Working through substitutions in an 84-residue minibinder against a DUF3006 domain protein

The target here is a DUF3006 domain-containing protein from Deinococcus, and the binder is a small protein of three helices. Everything below, structures and outcomes alike, was computed with a model that judged how well the two chains fit together; nothing was measured in a lab.

Target sequence: MRDGQERWTVDGIEDGPQGRLARVERGDGLTFDVPLSVLPPGTREGDLLAVQEGPDGVTLHLLPAETHARRVAAQRELDALNGAAPDTEGEITL
Starting binder sequence: MFSKARLEIIFDLIRYLRREIRKLYRTDKKSKELLFYLMVVEAAYKLRLKYIKEGKISEKDAEKLEIHLNILRRFIYKYGVKIN

A model of the two together, with the target as the first chain:
């Protein structure tokens, strides 16, 4: 996997006092809020954003194919988890 | 032990589950059940953050992750979680 291409994930979108805010998670796991309006049009929760640095700062682009592939992989793992028998319902305090 | 590729998919699923549990808990803050699942997913998320910083997962942390995932399966099943 080639390093150096930073990607952010849209972790959530919620209401704020001046409109909708998107919570963005960087590749290092840190989060910050930005107005939804500064993200590409059509941005939804769970989308991946390519981070492109330029002379005027950072530009963000949607990655719809990569977002889709990521969702498919996560769904397959979720299905594998659900494939186990649901016989154990008790919870063990850890 | 997890392969690196599978581990990263699992941690991505944990991020998704954390978001969903937080949404549900925000609308029902009196639910002891949702608070329990929130505590479990937050512990799993901390393991994700540690992995991001260190680039690896210890055998002890991998065992903790398995325990958290097993508990989170119950949440997934009970709430009918789907990724769209």
């Amino acid at each position: 996997m080639r390093d150096g291409q930073e990607r952010w994930t849209v972790d959530g979108i919620e209401d704020g006092p001046q409109g909708r805010l998107a919570r963005v998670e960087r590749g290092d796991g840190l989060t910050f809020d930005v107005p939804l309006s500064v993200l590409p049009p059509g941005t939804r929760e769970g989308d991946l954003l390519a981070v492109q640095e330029g002379p005027d700062g950072v530009t963000l682009h949607l990655l719809p194919a990569e977002t889709h592939a990521r969702r498919v992989a996560a769904q397959r793992e979720l299905d594998a988890l659900n494939g186990a028998a649901p016989d154990t319902e008790g919870e063990i305090t850890l | 032990m997890f392969s690196k590729a599978r581990l990263e998919i699992i941690f991505d699923l944990i991020r998704y589950l954390r978001r969903e549990i937080r949404k549900l808990y925000r609308t029902d803050k009196k639910s002891k059940e949702l608070l329990f699942y929130l505590m479990v997913v937050e512990a799993a998320y901390k393991l994700r953050l540690k992995y991001i910083k260190e680039g690896k997962i210890s055998e002890k942390d991998a065992e903790k992750l398995e325990i958290h995932l097993n508990i989170l399966r119950r949440f997934i099943y009970k709430y009918g979680v789907k990724i769209n």

In the starting pose, helix 1 of the binder did much of the work. Its Ile9, Ile10 and Leu13 lay against the target helix around Ala73, Glu77 and Leu78, while Arg6 formed a salt bridge with target Glu77. Further along, Arg15, Lys23 and Arg26 paired with target Glu25, Glu45 and Glu14. Helix 2 added Tyr45, Arg48 and Ile52 near Glu25 and Asp28. Helix 3 and the C-terminal tail added Arg73, Ile76, Val81 and Ile83, mostly around target Leu78 and Leu81. Each variant below was built on the best design so far, and a substitution was kept only if the variant was predicted to be better.

Let's talk about Ile10 to Val with Arg73 to Leu. Ile10 sat against target Glu77, and the Arg73 side chain hydrogen-bonded to the backbone of target Leu81. Together they were predicted to hurt binding, so the starting design stayed the best so far. The model gave no trustworthy pose, so there are no new contacts to read. One plausible factor is that leucine cannot make arginine's hydrogen bond, but the pair was not separated here.

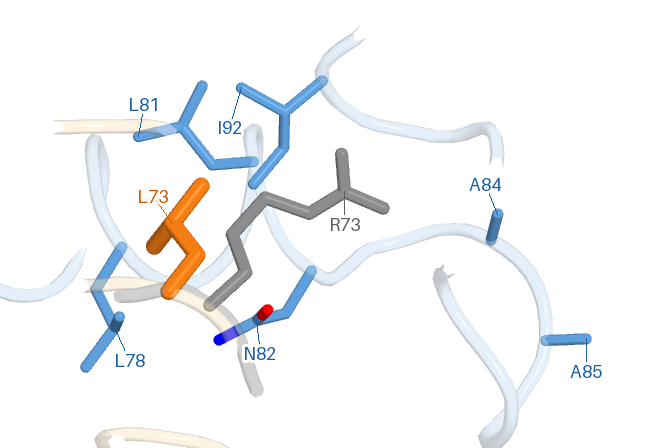
Arg73 to Leu on the binder, near target Leu78, Leu81 and Asn82, with the old side chain gray, the new one orange and the target's residues blue. Throughout, dashed lines are the polar contacts of just the one model drawn; the text goes by what most predictions agree on, which may be fewer bonds.

Next came Tyr45 to Asn, on helix 2, where the tyrosine hydrogen-bonded to target Glu25. Note: this substitution was expected to strengthen the complex by a wide margin, and it became the best design so far. Asn45 itself made no steady contact with the target, while the binder's Arg19 moved its packing from target Glu45 to Asp11. Perhaps the bulky tyrosine was a poor fit there, though the contacts alone don't explain so large a gain.

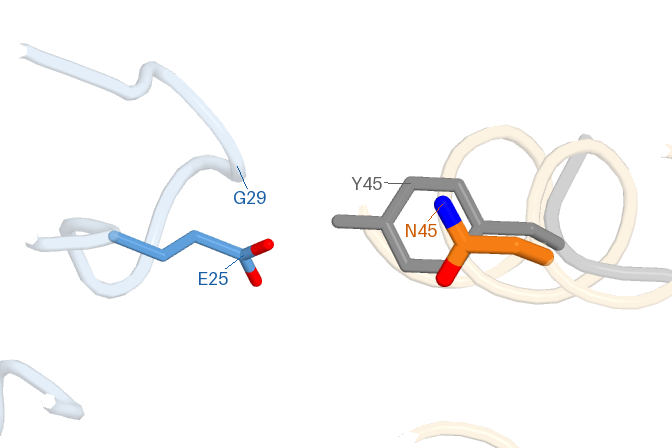
Tyr45 to Asn on the binder, near target Glu25 and Gly29.

The following variant combined Arg19 to Ser, Arg74 to Lys and Ile83 to Tyr. Arg19 lay against target Asp11, Arg74 only grazed Pro86 and Asp87, and Ile83 was tucked among Arg71, Ala74, Gln75 and Leu78, with its backbone hydrogen-bonded to Gln75. If all three were made, the binder was predicted to bind far worse, so they were dropped. The model lost confidence in the pose. Tyrosine may be too large for the space isoleucine filled, but any of the three could have contributed.

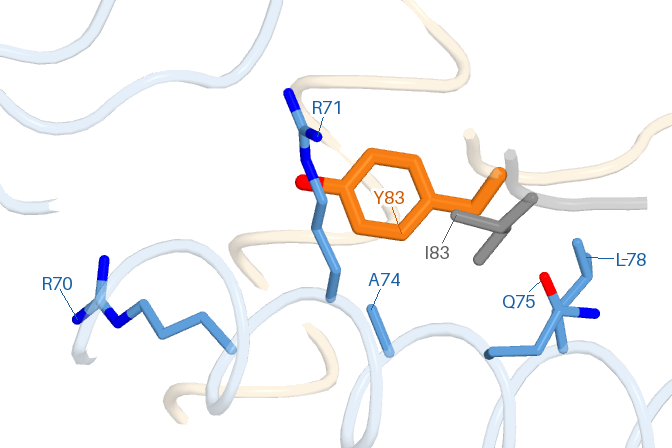
Ile83 to Tyr on the binder, near target Arg71, Ala74, Gln75 and Leu78.

Let's talk about Arg26 to Lys. Arg26, near the end of helix 1, formed a salt bridge with target Glu14. The swap was predicted to leave binding about the same, and it was not carried forward. Lys26 kept the salt bridge, as its matching positive charge would suggest, though Leu13 lost its packing on target Glu77 and Val81 its packing on Leu78.

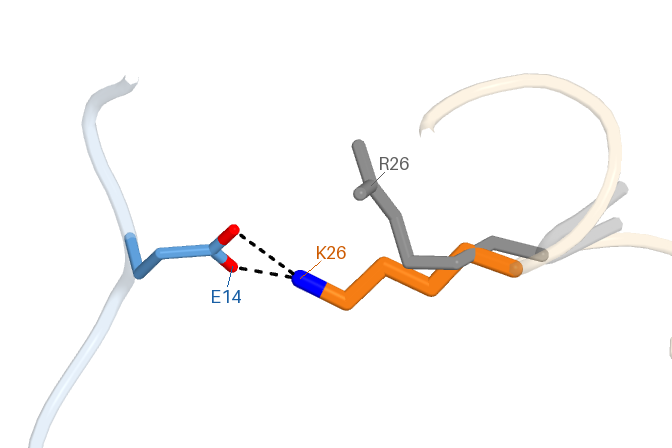
Arg26 to Lys on the binder, near target Glu14.

On helix 2, Ile52 to Met was tried at a residue resting on target Asp28. Note: it was expected to weaken the complex, and the best design so far kept its isoleucine. Met52 actually touched more, reaching Gly27 as well as Asp28, while Val81 lost its contact with Leu78. A possible reason is that methionine's more flexible chain costs more to hold in place.

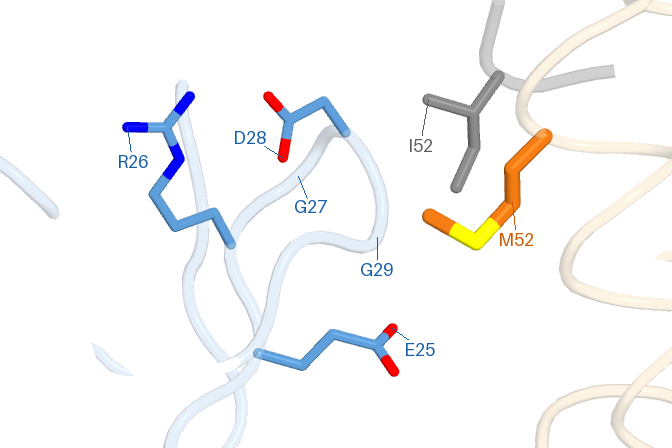
Ile52 to Met on the binder, near target Gly27 and Asp28.

Arg6 to Lys and Arg18 to Ile were then made together. Arg6 packed against target Glu77 and formed a salt bridge with it; Arg18 made only a light contact with Asp11. If both were made, the binder was predicted to bind worse, and neither was kept. Lys6 held on to both of the old interactions, while Ile18 had no steady contact. Losing a positive charge close to Asp11 may have mattered, but the test didn't isolate it.

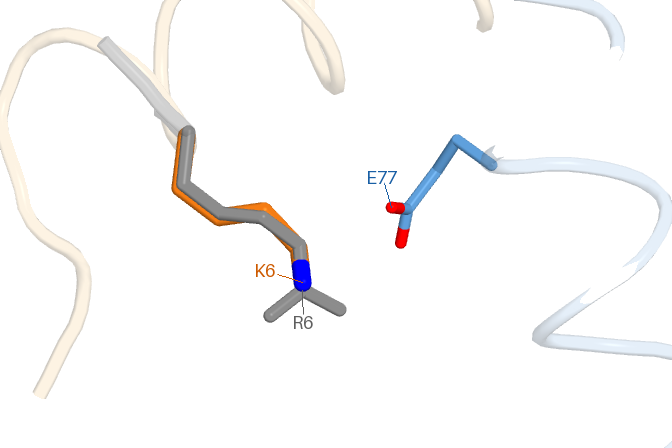
Arg6 to Lys on the binder, near target Glu77.

Let's talk about Leu13 to Phe with Arg26 to Gly. Leu13 packed on target Glu77 and Leu78, and Arg26 held its salt bridge with Glu14. The pair was predicted to hurt binding badly, and the best design so far was unchanged. No reliable pose came back. Phenylalanine is bulkier than leucine, and glycine loosens helices, so either could be to blame.

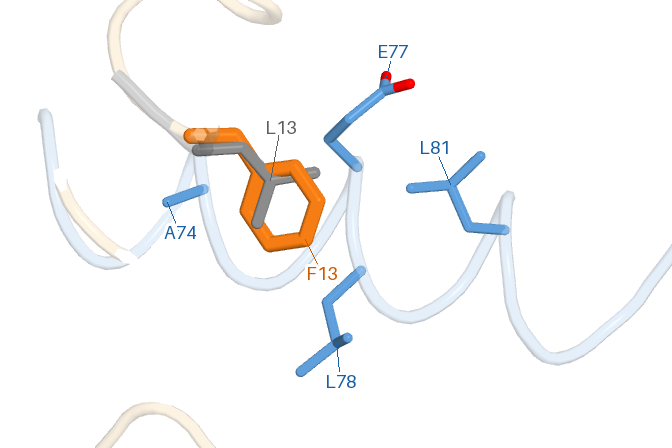
Leu13 to Phe on the binder, near target Ala74, Glu77, Leu78 and Leu81.

Another triple variant joined Ile9 to Val, Tyr77 to Lys and Asn84 to Gln. Ile9 packed on target Ala73 and Glu77, Tyr77 just brushed Asn82, and Asn84 made a backbone hydrogen bond to Arg71. Note: the set was expected to strengthen the complex, and all three were carried forward. Val9 kept the same contacts, and Gln84 was left with a slight touch on Arg71. Lys77 packed on Asn82 and Ala85 and formed a salt bridge with Glu89. That new charge pairing is a reasonable candidate for the gain, though the three were never separated.

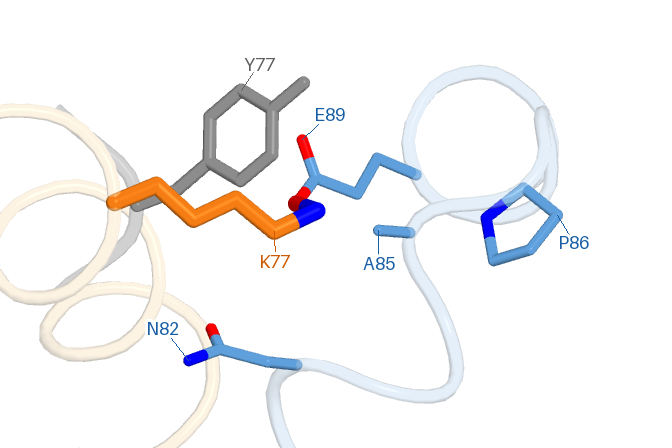
Tyr77 to Lys on the binder, near target Asn82, Ala85 and Glu89.

In the C-terminal tail, Lys82 to Arg changed a residue that lightly touched target Gln75. If it was made, the binder was predicted to bind about equally well, so Lys82 stayed. Arg82 made the same light touch, which fits a swap between two positively charged side chains.

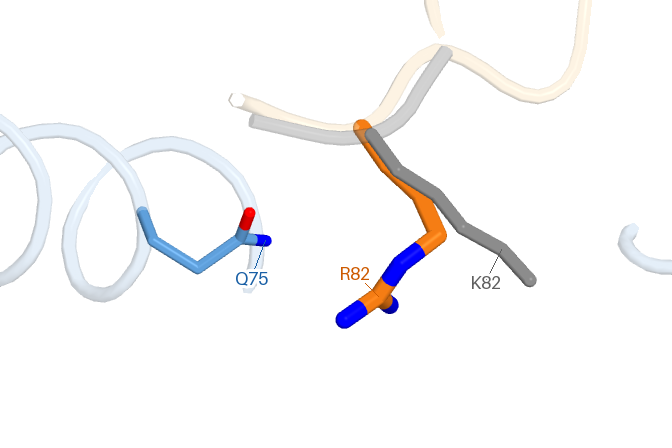
Lys82 to Arg on the binder, near target Gln75.

Let's talk about Val9 to Lys with Ile83 to Asp. Val9 packed on target Ala73 and Glu77, and Ile83 on Arg71, Ala74, Gln75 and Leu78. The pair was predicted to hurt binding severely and was discarded. The model found no dependable pose. Both substitutions put a charge where a greasy side chain had been packed, a likely problem, although their shares can't be divided.

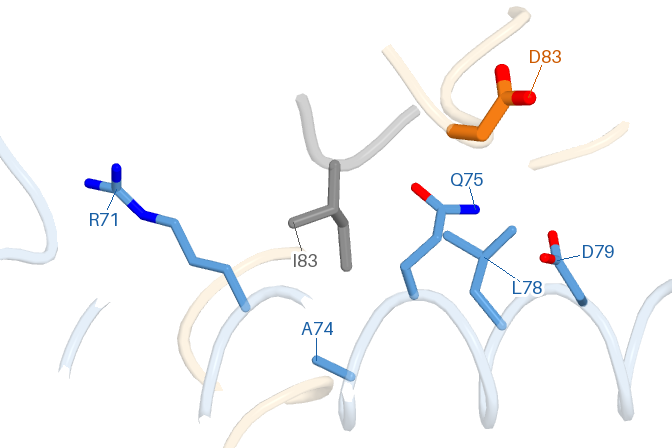
Ile83 to Asp on the binder, laid onto the earlier design's pose, near target Arg71, Ala74, Gln75 and Leu78.

Arg26 to Lys came up again, now on the updated design, with Arg26 still in its salt bridge with target Glu14. Note: it was expected to leave the complex about as it was, and it was not adopted. Lys26 made the same salt bridge, so the charge seems to be interchangeable here.

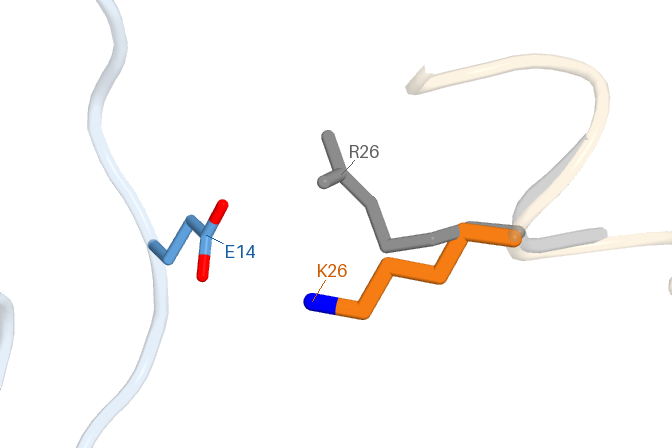
Arg26 to Lys on the binder, near target Glu14, in the updated design.

The same substitution was then joined by Ile10 to Val and Lys82 to Arg. Ile10 packed on target Glu77, Arg26 paired with Glu14, and Lys82 grazed Gln75. If all three were made, the binder was predicted to bind about equally well, and the best design so far stood. Val10 and Lys26 kept the old contacts, while Arg82 packed on Gln75 and gained a salt bridge with Asp79. That extra pairing brought no clear benefit, perhaps because it sits at the edge of the interface.

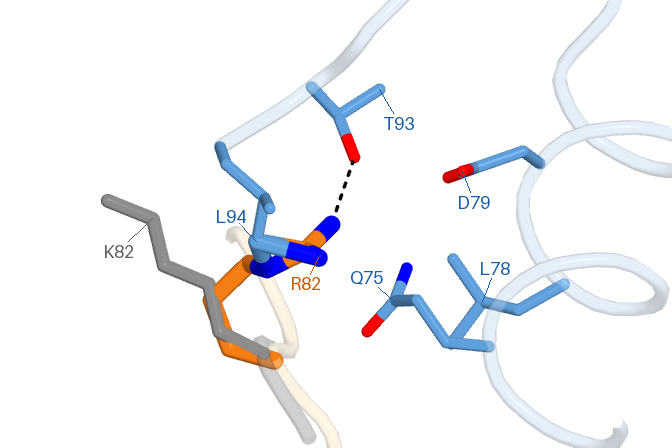
Lys82 to Arg on the binder, near target Gln75 and Asp79.

Let's talk about Arg19 to Asn, at a helix 1 residue packed on target Asp11. It was predicted to hurt binding, so Arg19 remained. Asn19 hydrogen-bonded to the backbone of Asp11 and to Glu45, which looks good on paper. But asparagine is neutral, and losing a positive charge beside two acidic residues may have cost more than those bonds returned.

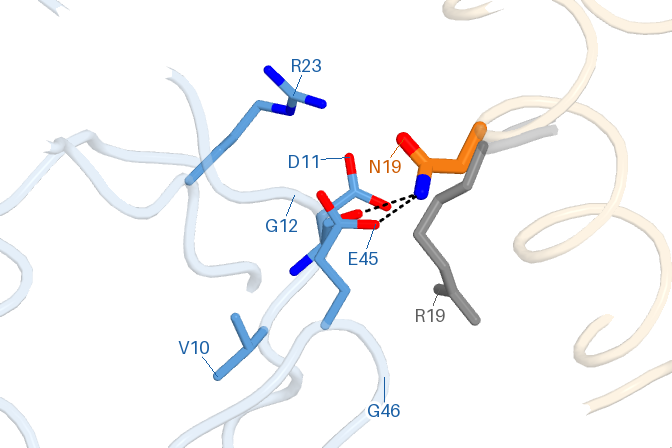
Arg19 to Asn on the binder, near target Asp11 and Glu45.

Arg26 to Tyr was a harsher test of the salt bridge with target Glu14. Note: it was expected to leave the complex about the same, and it was not carried forward. Tyr26 had no steady contact, while Gln84 picked up a backbone hydrogen bond to Arg71. The Glu14 salt bridge therefore seems to contribute little by itself.

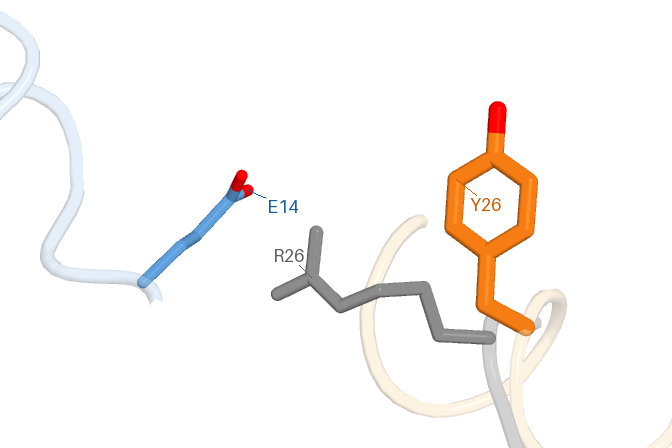
Arg26 to Tyr on the binder, near target Glu14.

Arg26 to Lys was next paired with Lys30 to Asn. Arg26 bridged to target Glu14, and Lys30, in a loop, had no steady contact. If both were made, the binder was predicted to bind about as well as before, so neither was kept. Lys26 kept the bridge and Asn30 touched nothing steadily, which gives little reason to expect a change.

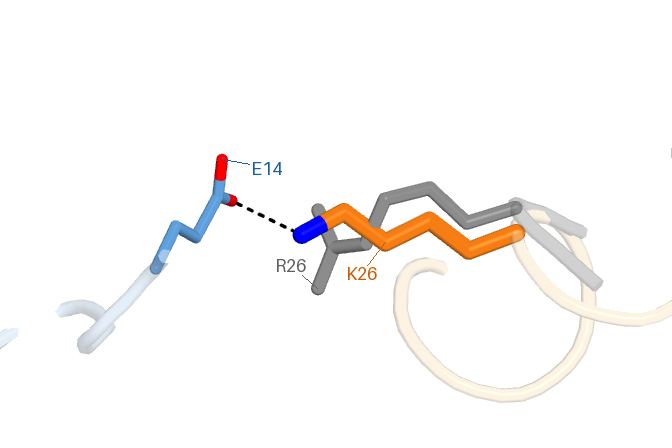
Arg26 to Lys on the binder, near target Glu14, in the variant that also carries Lys30 to Asn.

Let's talk about Leu13 to Trp, Arg15 to His and Ile76 to Leu, made together. Leu13 packed on target Glu77 and Leu78, Arg15 hydrogen-bonded to Thr9 and formed a salt bridge with Glu25, and Ile76 packed on Leu78. The trio was predicted to hurt binding greatly and was rejected. No confident placement emerged. Tryptophan's bulk and the loss of arginine's full charge are both plausible causes, and can't be told apart.

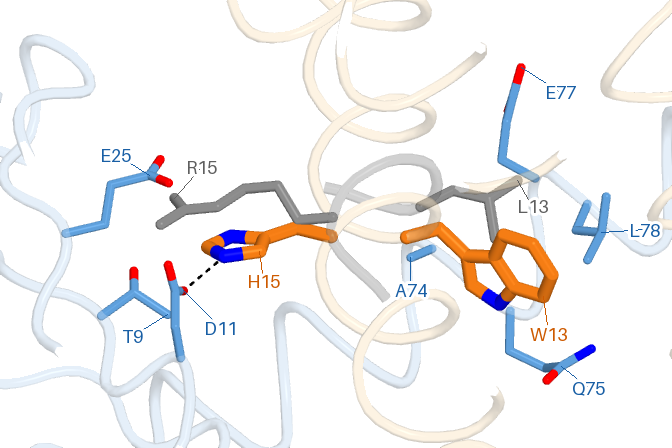
Leu13 to Trp and Arg15 to His on the binder, near target Thr9, Glu25, Glu77 and Leu78.

Arg26 to Lys was also combined with Thr27 to Lys. Arg26 had its salt bridge with target Glu14, and Thr27 no steady contact. Note: the pair was expected to leave the complex about the same, and the best design so far did not change. Lys26 now only skimmed Glu14 and Lys27 reached nothing steadily, again suggesting that this corner matters little.

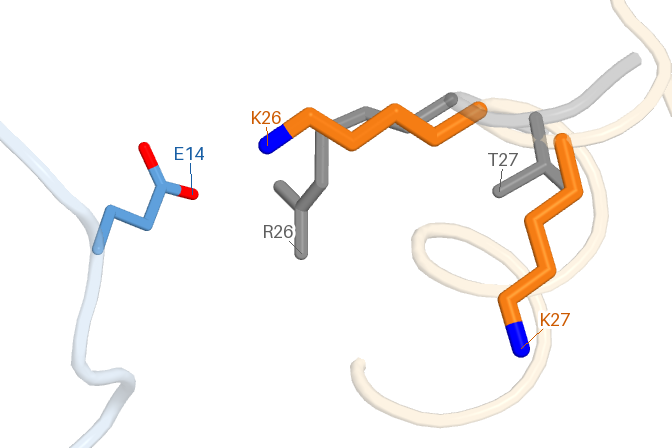
Arg26 to Lys and Thr27 to Lys on the binder, near target Glu14.

Arg18 to Lys and Ile76 to Ala were made together. Arg18 formed a salt bridge with target Asp11, and Ile76 packed on Leu78. If both were made, the binder was predicted to bind better, and both were carried forward. Lys18 had no steady contact, and Ala76 still packed on Leu78. Arg73 exchanged its bond to the Leu81 backbone for packing and hydrogen bonds with Asn82, while Leu13 lost its contact with Glu77 and Lys77 its packing on Asn82. The smaller alanine may have given Arg73 room to shift, but the pair was not split.

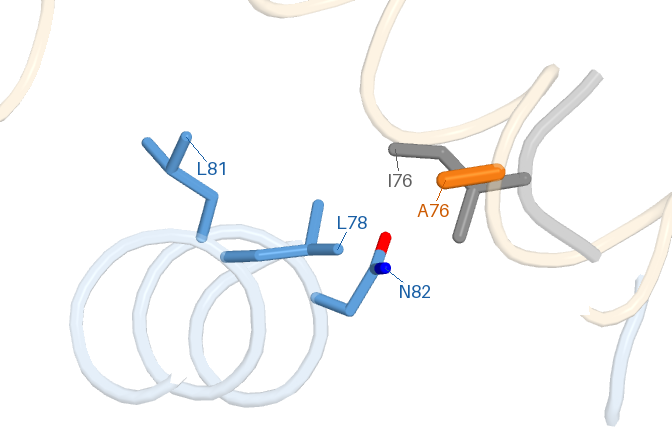
Ile76 to Ala on the binder, near target Leu78, Leu81 and Asn82.

That variant was the overall best, predicted to be far better than the starting design. It carries Ile9 to Val, Arg18 to Lys, Tyr45 to Asn, Ile76 to Ala, Tyr77 to Lys and Asn84 to Gln.

Final binder sequence: MFSKARLEVIFDLIRYLKREIRKLYRTDKKSKELLFYLMVVEAANKLRLKYIKEGKISEKDAEKLEIHLNILRRFAKKYGVKIQ

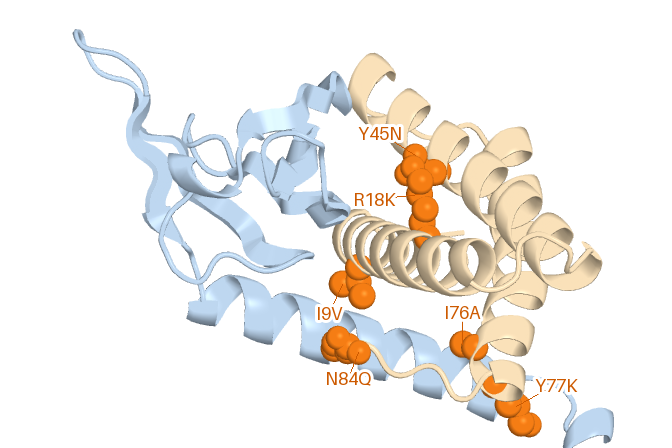
The whole final complex, with the target pale blue, the binder pale orange and the side chains that differ from the start shown as orange spheres.

So what does this target seem to want? The predictions favor a greasy strip on the binder facing the target helix from Ala73 to Leu78. Position 9 takes isoleucine or valine, position 13 has leucine, and position 83 has isoleucine. Larger aromatics at 13 or 83, and charges at 9 or 83, appeared only in variants predicted to be far worse, always alongside other substitutions, so they are best avoided rather than proven harmful. Position 76 accepted a small alanine.

Around that strip, the target's acidic residues favor positive side chains. Arg19 near Asp11 has the clearest support, since asparagine alone was predicted to be worse. Arg6 by Glu77, Arg15 by Glu25 and Arg73 by Asn82 look worth keeping, on less direct evidence. Lys77 can reach the acidic residues near the target's C-terminal end. Position 26 is forgiving: lysine and even tyrosine made little difference. On helix 2, the predictions favor asparagine over tyrosine at 45 and isoleucine over methionine at 52. A broader lesson is that added contacts did not guarantee a better prediction, as Met52, Asn19 and Arg82 all showed.